Side-chain changes in a nanobody against ribosomal protein uL14

The target was large ribosomal subunit protein uL14.

Target sequence: MLQELSRLNVADNTGAKIVGVIRNLGGSVKKTSNIGDIVVVSVKKAIPNGMLKEGQVVKALIVRSTYGLRRKNGTHIKFDDNAVVIIKEDGTPRGTRVFGPIAREIREKGYLKIASLAQEVL

Starting nanobody, numbered sequentially along the chain: EVQLVESGGGLVQPGGSLTLSCAASGFTISSADMAWYRQAPGKKRELVAYIFSDGETYYMKSVKGRFTISRDNAKNSVYLQMNSLRAEDTAVYYCAAFNLKRDEQYWGQGTLVTVSS

Co-folded model of the target and the binder:
Amino acid sequence: MLQELSRLNVADNTGAKIVGVIRNLGGSVKKTSNIGDIVVVSVKKAIPNGMLKEGQVVKALIVRSTYGLRRKNGTHIKFDDNAVVIIKEDGTPRGTRVFGPIAREIREKGYLKIASLAQEVL
Amino acid sequence: EVQLVESGGGLVQPGGSLTLSCAASGFTISSADMAWYRQAPGKKRELVAYIFSDGETYYMKSVKGRFTISRDNAKNSVYLQMNSLRAEDTAVYYCAAFNLKRDEQYWGQGTLVTVSS
Repeated sequence: MLQELSRLNVADNTGAKIVGVIRNLGGSVKKTSNIGDIVVVSVKKAIPNGMLKEGQVVKALIVRSTYGLRRKNGTHIKFDDNAVVIIKEDGTPRGTRVFGPIAREIREKGYLKIASLAQEVL
Repeated sequence: EVQLVESGGGLVQPGGSLTLSCAASGFTISSADMAWYRQAPGKKRELVAYIFSDGETYYMKSVKGRFTISRDNAKNSVYLQMNSLRAEDTAVYYCAAFNLKRDEQYWGQGTLVTVSS
């Protein structure tokens, strides 16, 4: 589970590389977050010519976590990092590319555009 | 036109206290998130404290417990109470406003805080 102050990799081409979680928006008062949760993040590291700048605050969707998920068929999936895709208010991606795998729960929750941009949906 | 005007900066001794104010105009802050950032010479600008439109707060680790962000929607203002100041708190402090629905952000011009003997 990801807590406030957690650092996350950015798995898209918005130019943000690392973000820090400042609030979990996944419904009630949550102190932790995981795959499929929306978070408010601040950009901690960005490339100079990207669409996002350091210090900028945006919404993001968690698409990978090292904590992972237990699935109903009894399997457990974990990823090698904690990663987000930066999103607009309507839940669509801000960027045009998604890097690395994402959990299939992202597609199941209805984030179809993000899933279509991913090279692997596990 | 949205403007954010910071005030309250100055010279203060270590261990002292200072209150920064940010007055907003051209925009009602009640629906916005508000924040204080700081930038020390030769360093990147960093988020110090964030207050959501519903009043929930966030603080960077090094200031948590010493700084308090607050908002007064009736006065269209946001504040940063800084206690137990340290030399490393020396920086230009900037007020910022964020409308995440419209992807809009606004910045003030900054107010200098110097913590020195």

Every structure described here, and every gain, loss or lack of change in binding, was computed rather than measured.

1. L100V, in the binder's CDR3 loop: predicted binding deteriorated relative to the starting design. Valine kept the hydrophobic character of leucine but was shorter and branched closer to the backbone. Neither design could be placed reliably on the target, so no particular contact explained the loss. L100 was kept.

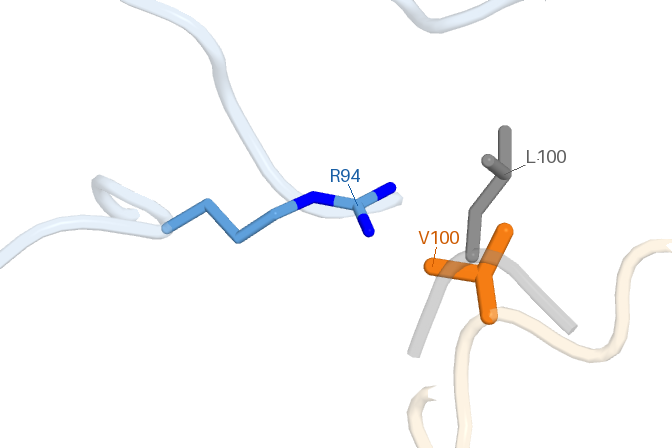
L100V near target R94, with the old binder laid onto the new pose, the old side chain in gray, the new one in orange and the target in blue. Throughout, dashed lines are the polar contacts of just the one model drawn; the text goes by what most predictions agree on, which may be fewer bonds.

2. The variant with Y50N in CDR2 and F98L in CDR3 had lower predicted affinity than the starting design. Both changes replaced an aromatic ring with a smaller group. The binding mode remained uncertain, and the cost could not be assigned to either position. Neither change was retained.

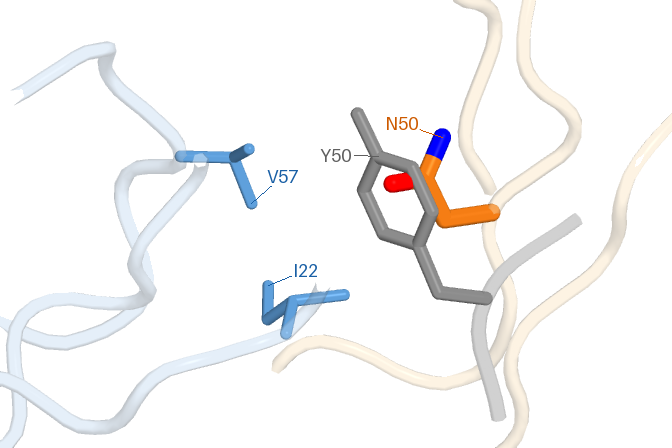
Y50N beside target I22 and V57.

3. According to the structural model, Y58S in CDR2 left binding about the same. Serine preserved a hydroxyl group while giving up the ring. With no dependable placement before or after, this said little about the ring's value in a formed interface. The starting design remained the best so far.

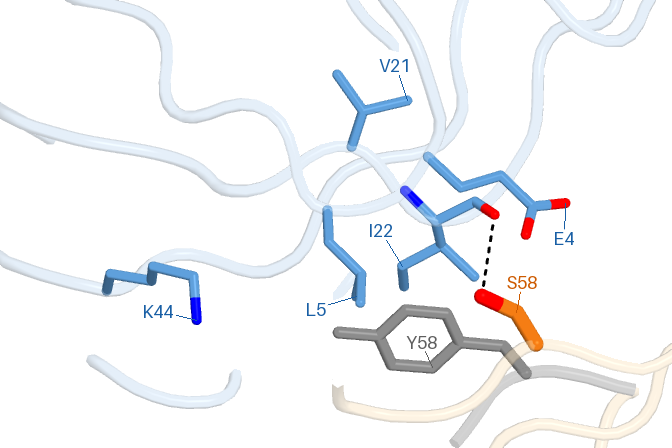
Y58S with target E4, L5, V21, I22 and K44.

4. E56W in CDR2 was expected to improve binding greatly. The binder now adopted a well-defined pose, in which W56 lay against target R23. Although glutamate might seem the natural partner for arginine, an indole offers a broad face to both its flat charged group and its aliphatic stem, which plausibly accounted for the gain. This variant became the best design so far.

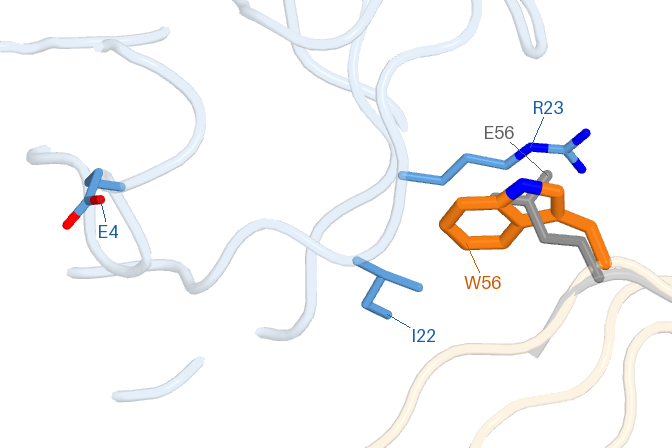
E56W with target E4, I22 and R23.

5. L100F: modelled binding weakened relative to the best design so far. Leucine had rested on target V40 and V57, two hydrophobic strand residues. Phenylalanine touched target V57 and V58 but no longer V40, suggesting that a larger, flat side chain fitted this surface less well. Leucine stayed.

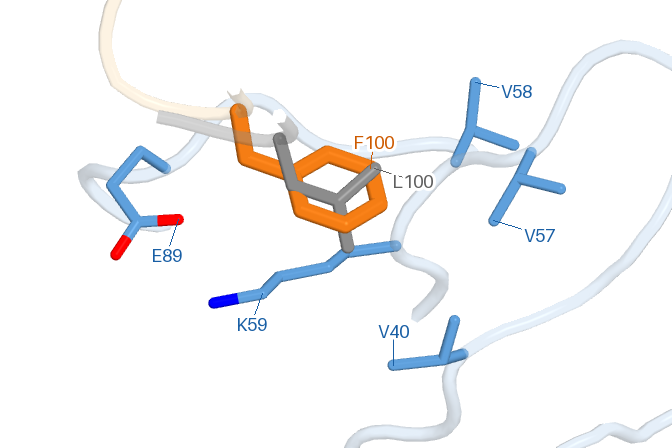
L100F among target V40, V57, V58, K59 and E89.

6. Variant L100V, now made in the presence of W56, had far lower predicted affinity than the best design so far. Where leucine had spanned target V40 and V57, valine left the binder without a reliable pose. The shorter branch probably could not cover the same surface, and the change was discarded.

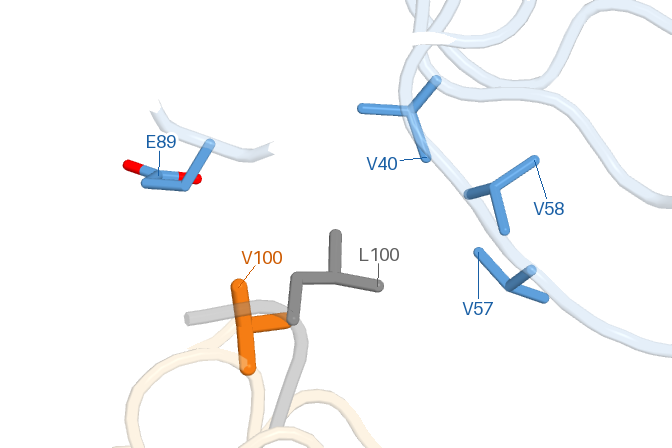
L100V laid onto the earlier design's pose, with target V40, V57, V58 and E89.

7. In the model, L100N sharply decreased binding compared with the best design so far. Leucine's packing against target V40 and V57 gave way to an uncertain placement. Asparagine resembles leucine in outline, but its amide needs hydrogen-bond partners that valine side chains cannot supply. The position appeared to require both the shape and the nonpolar character of leucine, which was kept.

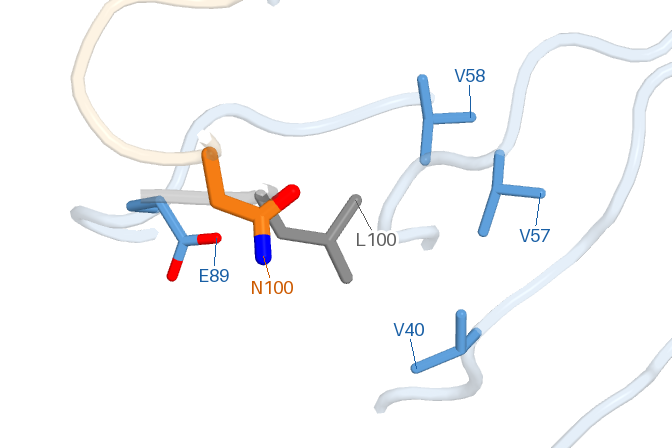
L100N with target V40, V57, V58 and E89.

8. W56R, together with K101N in CDR3, was expected to weaken binding severely. In the best design so far, W56 lay against target R23 and K101 against target E89; the variant could not be positioned with confidence. Placing one arginine near another and removing a positive charge beside a glutamate could both have been unfavorable, but their effects were not separated. Both changes were dropped.

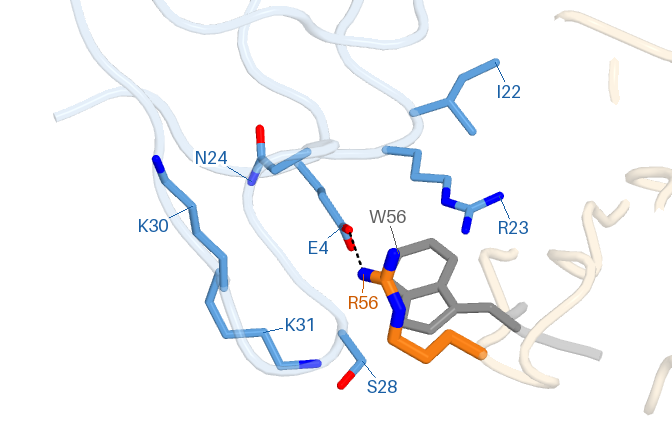
W56R with target residues including E4, I22, R23 and N24.

9. Y58A with L100T: computed binding fell below that of the best design so far. Binder Y58 had packed against target I22, which alanine only grazed. Threonine lost leucine's contacts with target V40 and V57 and made just a marginal approach to target E89. Reduced hydrophobic coverage at either site could have caused the decline, and the pair was not carried forward.

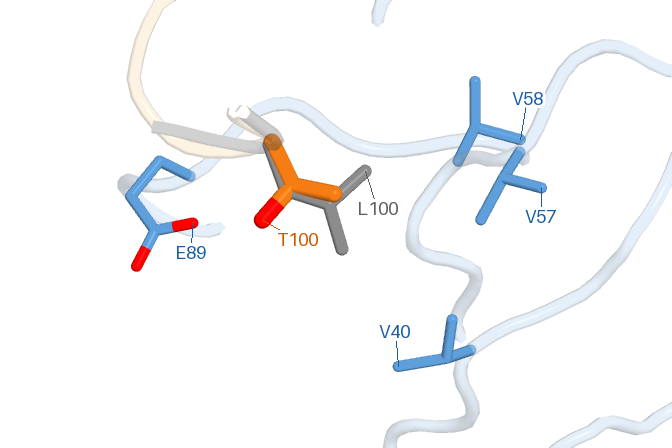
L100T with target V40, V57, V58 and E89.

10. The variant combining Y50N with D103A in CDR3 had much lower predicted affinity than the best design so far. Binder Y50 had bridged target I22 and V57, while D103 had formed a salt bridge with R94 in a target loop. With both the ring and the charge removed, no reliable pose emerged. Either loss might have dominated, and both original residues stayed.

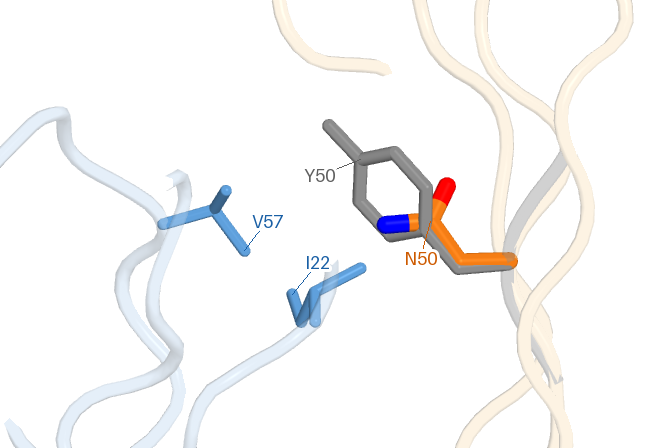
Y50N laid onto the earlier design's pose, beside target I22 and V57.

11. According to the model, the CDR2 pair F52L and Y58F greatly decreased binding. In the best design so far, F52 contacted target I22, R23 and V40, and Y58 also leaned on I22. The variant had no well-defined placement, even though both substitutions looked conservative. The ring at 52, the hydroxyl at 58 or both may have mattered, and neither change was kept.

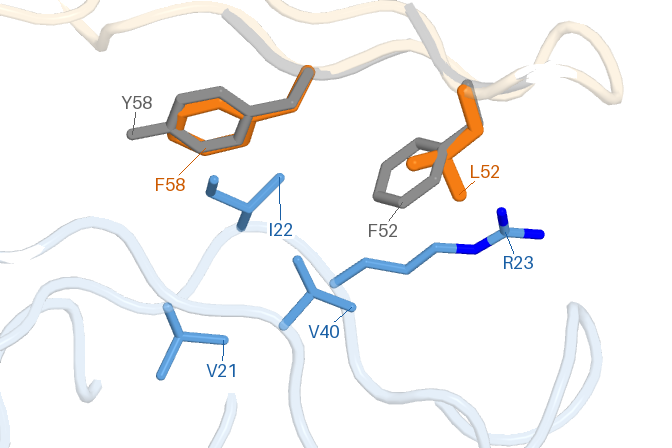
F52L and Y58F laid onto the earlier design's pose, with target V21, I22, R23 and V40.

12. A32F in CDR1, together with D103E, was expected to improve binding. Glutamate preserved the salt bridge that aspartate had made with target R94 and also packed against that residue, perhaps because its extra methylene gave more reach. Binder position 32 had no persistent target contact before or after, although an indirect contribution could not be excluded. Both changes joined W56 in the best design so far.

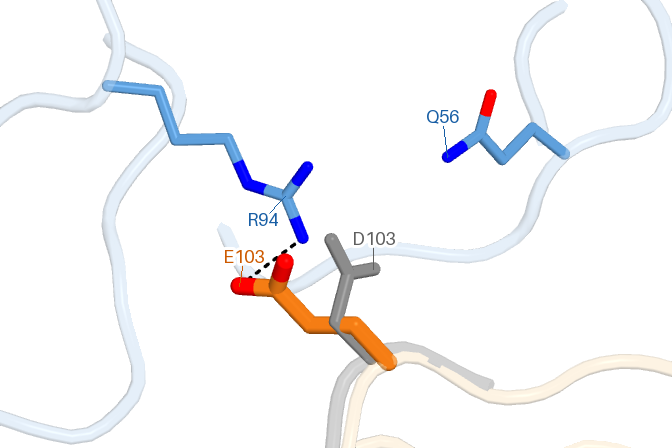
D103E with target Q56 and R94.

13. D54I with W56S, both in CDR2: predicted binding deteriorated sharply against the best design so far. Target R23 had been held in two ways, by a salt bridge from D54 and by the ring of W56. The variant removed the charge and the ring together, and its pose became uncertain. This was consistent with R23 being an anchor, without showing each partner's share. The pair was rejected.

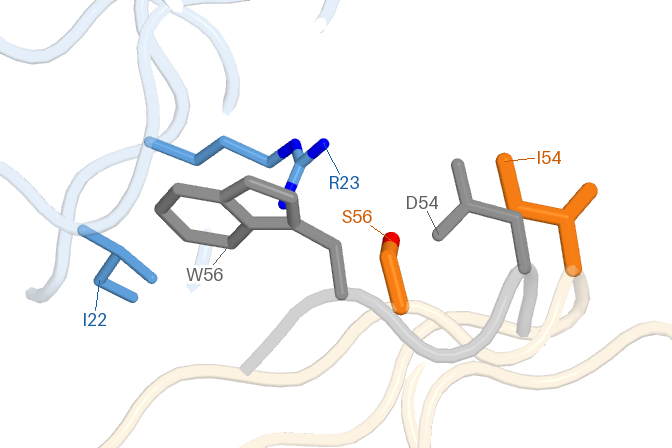
W56S and D54I beside target I22 and R23.

14. The variant with Y50H and W56Y had lower modelled affinity than the best design so far. Histidine still touched target I22 and V57, and tyrosine still lay against target R23, so the contact partners alone did not explain the result. Each new ring was smaller than its predecessor and may have buried less surface. Y50 and W56 were retained.

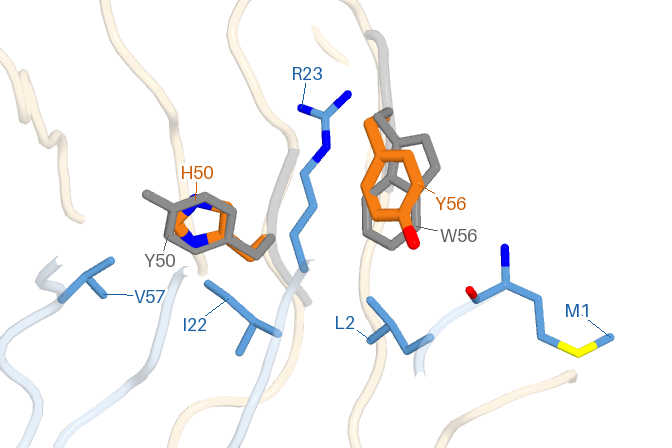
Y50H and W56Y with target M1, L2, I22, R23 and V57.

15. The structural model indicated that F98I increased binding over the best design so far. Both side chains packed against target V57, and the new contacts appeared elsewhere in CDR3. Binder L100 reached target V58, and binder Q105 gained hydrogen bonds to the backbone of target G55 and V57. The more compact isoleucine may have let the loop settle against this strand. The change was carried forward.

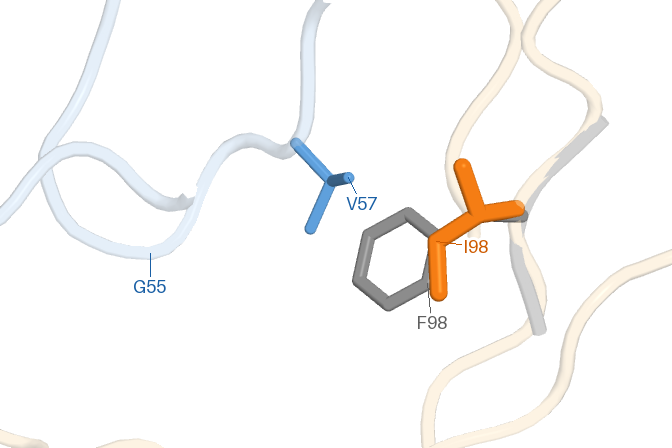
F98I beside target G55 and V57.

16. Y58V with K101N was expected to weaken binding relative to the best design so far. The new valine maintained contact with target I22 and added target E4, but asparagine only brushed target E89, against which lysine had packed. The loss of lysine's length and charge, or of the tyrosine ring, could have outweighed the added contact. Neither change was adopted.

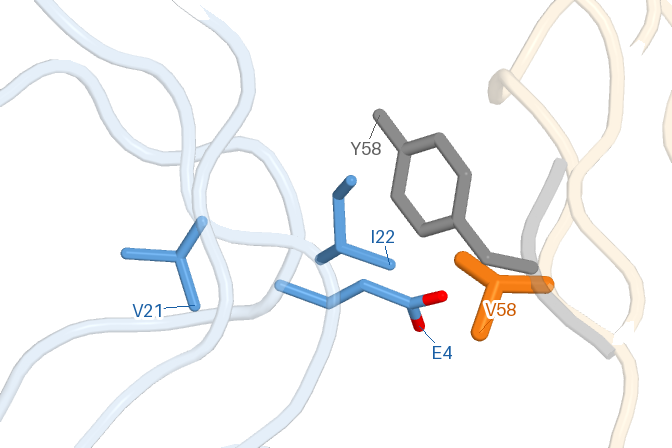
Y58V with target E4, V21 and I22.

17. I98Y: computed binding declined from that of the best design so far. Tyrosine still touched target V57, while binder K61 gained packing with target L5 and binder K64 a salt bridge with target E4. However, L100 lost target V58, E103 lost its packing against target R94, and Q105 lost its hydrogen bond to target G55. Like phenylalanine, tyrosine seemed to hinder the seating of CDR3, and isoleucine stayed.

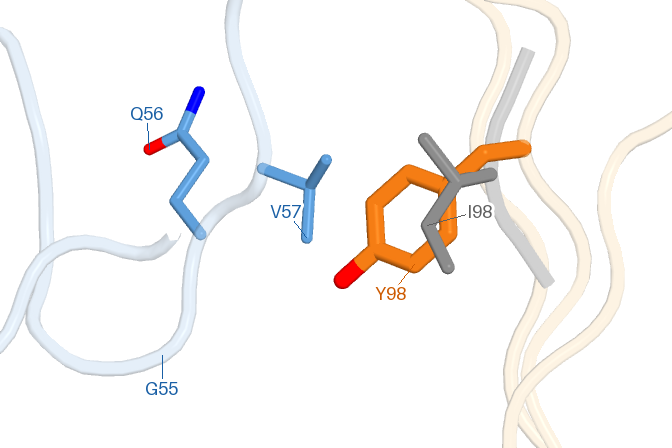
I98Y with target G55, Q56 and V57.

18. The CDR3 variant with E103W and Q105V had lower predicted affinity than the best design so far. Tryptophan spread over target M51, L52, V58, I86 and R94 but could not form glutamate's salt bridge. Valine made no lasting contact, forfeiting glutamine's hydrogen bonds to the target backbone and its packing against target Q56. The pose shifted, with binder W56 gaining target I22 and binder I98 losing target V57. Broader packing apparently did not make up for the lost interactions, and both changes were discarded.

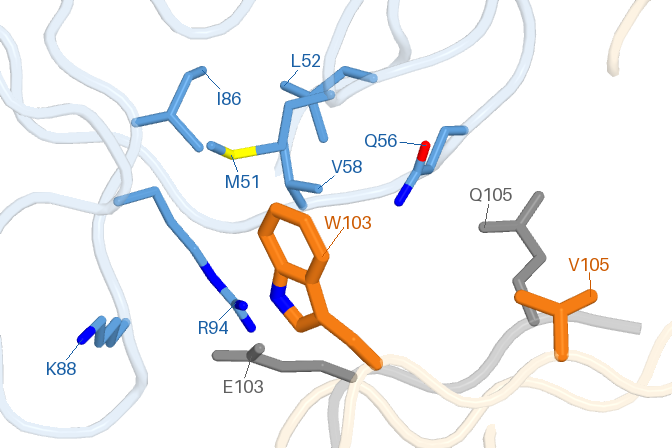
E103W and Q105V with target M51, L52, Q56, V58, I86, K88 and R94.

The best design overall was variant 15, which carried A32F, E56W, F98I and D103E. It was predicted to bind far better than the starting nanobody, and its interface was modelled with confidence.

Final sequence: EVQLVESGGGLVQPGGSLTLSCAASGFTISSFDMAWYRQAPGKKRELVAYIFSDGWTYYMKSVKGRFTISRDNAKNSVYLQMNSLRAEDTAVYYCAAINLKREEQYWGQGTLVTVSS

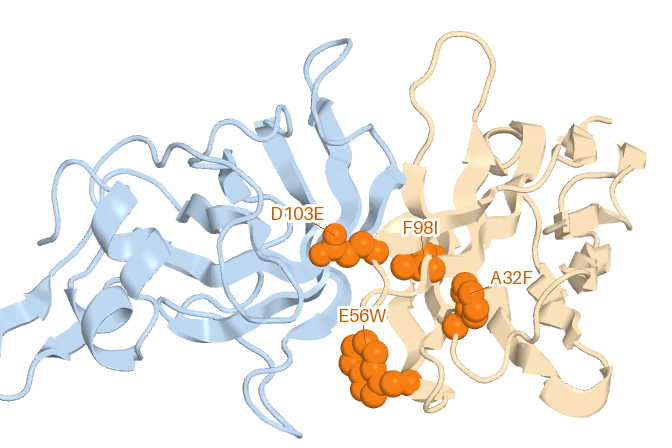
The whole final complex, with the target in pale blue, the binder in pale orange and the side chains that differ from the start as orange spheres.

The predictions favored a binder that covered the hydrophobic strand residues I22, V40 and V57 of uL14 with closely fitted side chains. CDR2 supplied the aromatic rings of Y50, F52 and Y58, whereas CDR3 did best with aliphatic I98 and L100. The binder's framework extended the interface, with L47 against target I22, Y37 hydrogen-bonded to target S42 and G55, W107 against target G55, and K44 paired with target E54.

Around this core, the preferred side chains combined packing with polar complementarity. Target R23 was met by acidic D54 and the large ring of W56, the change with the greatest predicted benefit. Target R94 was met by the long acidic side chain of E103, target E89 by K101, and the backbone of target G55 and V57 by the amide of Q105. Support for binder positions 50, 52, 54, 101, 103 and 105 came from paired changes, as did that for Y58, so their individual weights remained uncertain.

The predictions disfavored an aromatic ring at binder position 98 and a shorter, polar or aromatic replacement for L100. They also went against combinations that shrank the CDR2 rings or removed the charged and hydrogen-bonding groups around the core, even when new contacts formed in their place.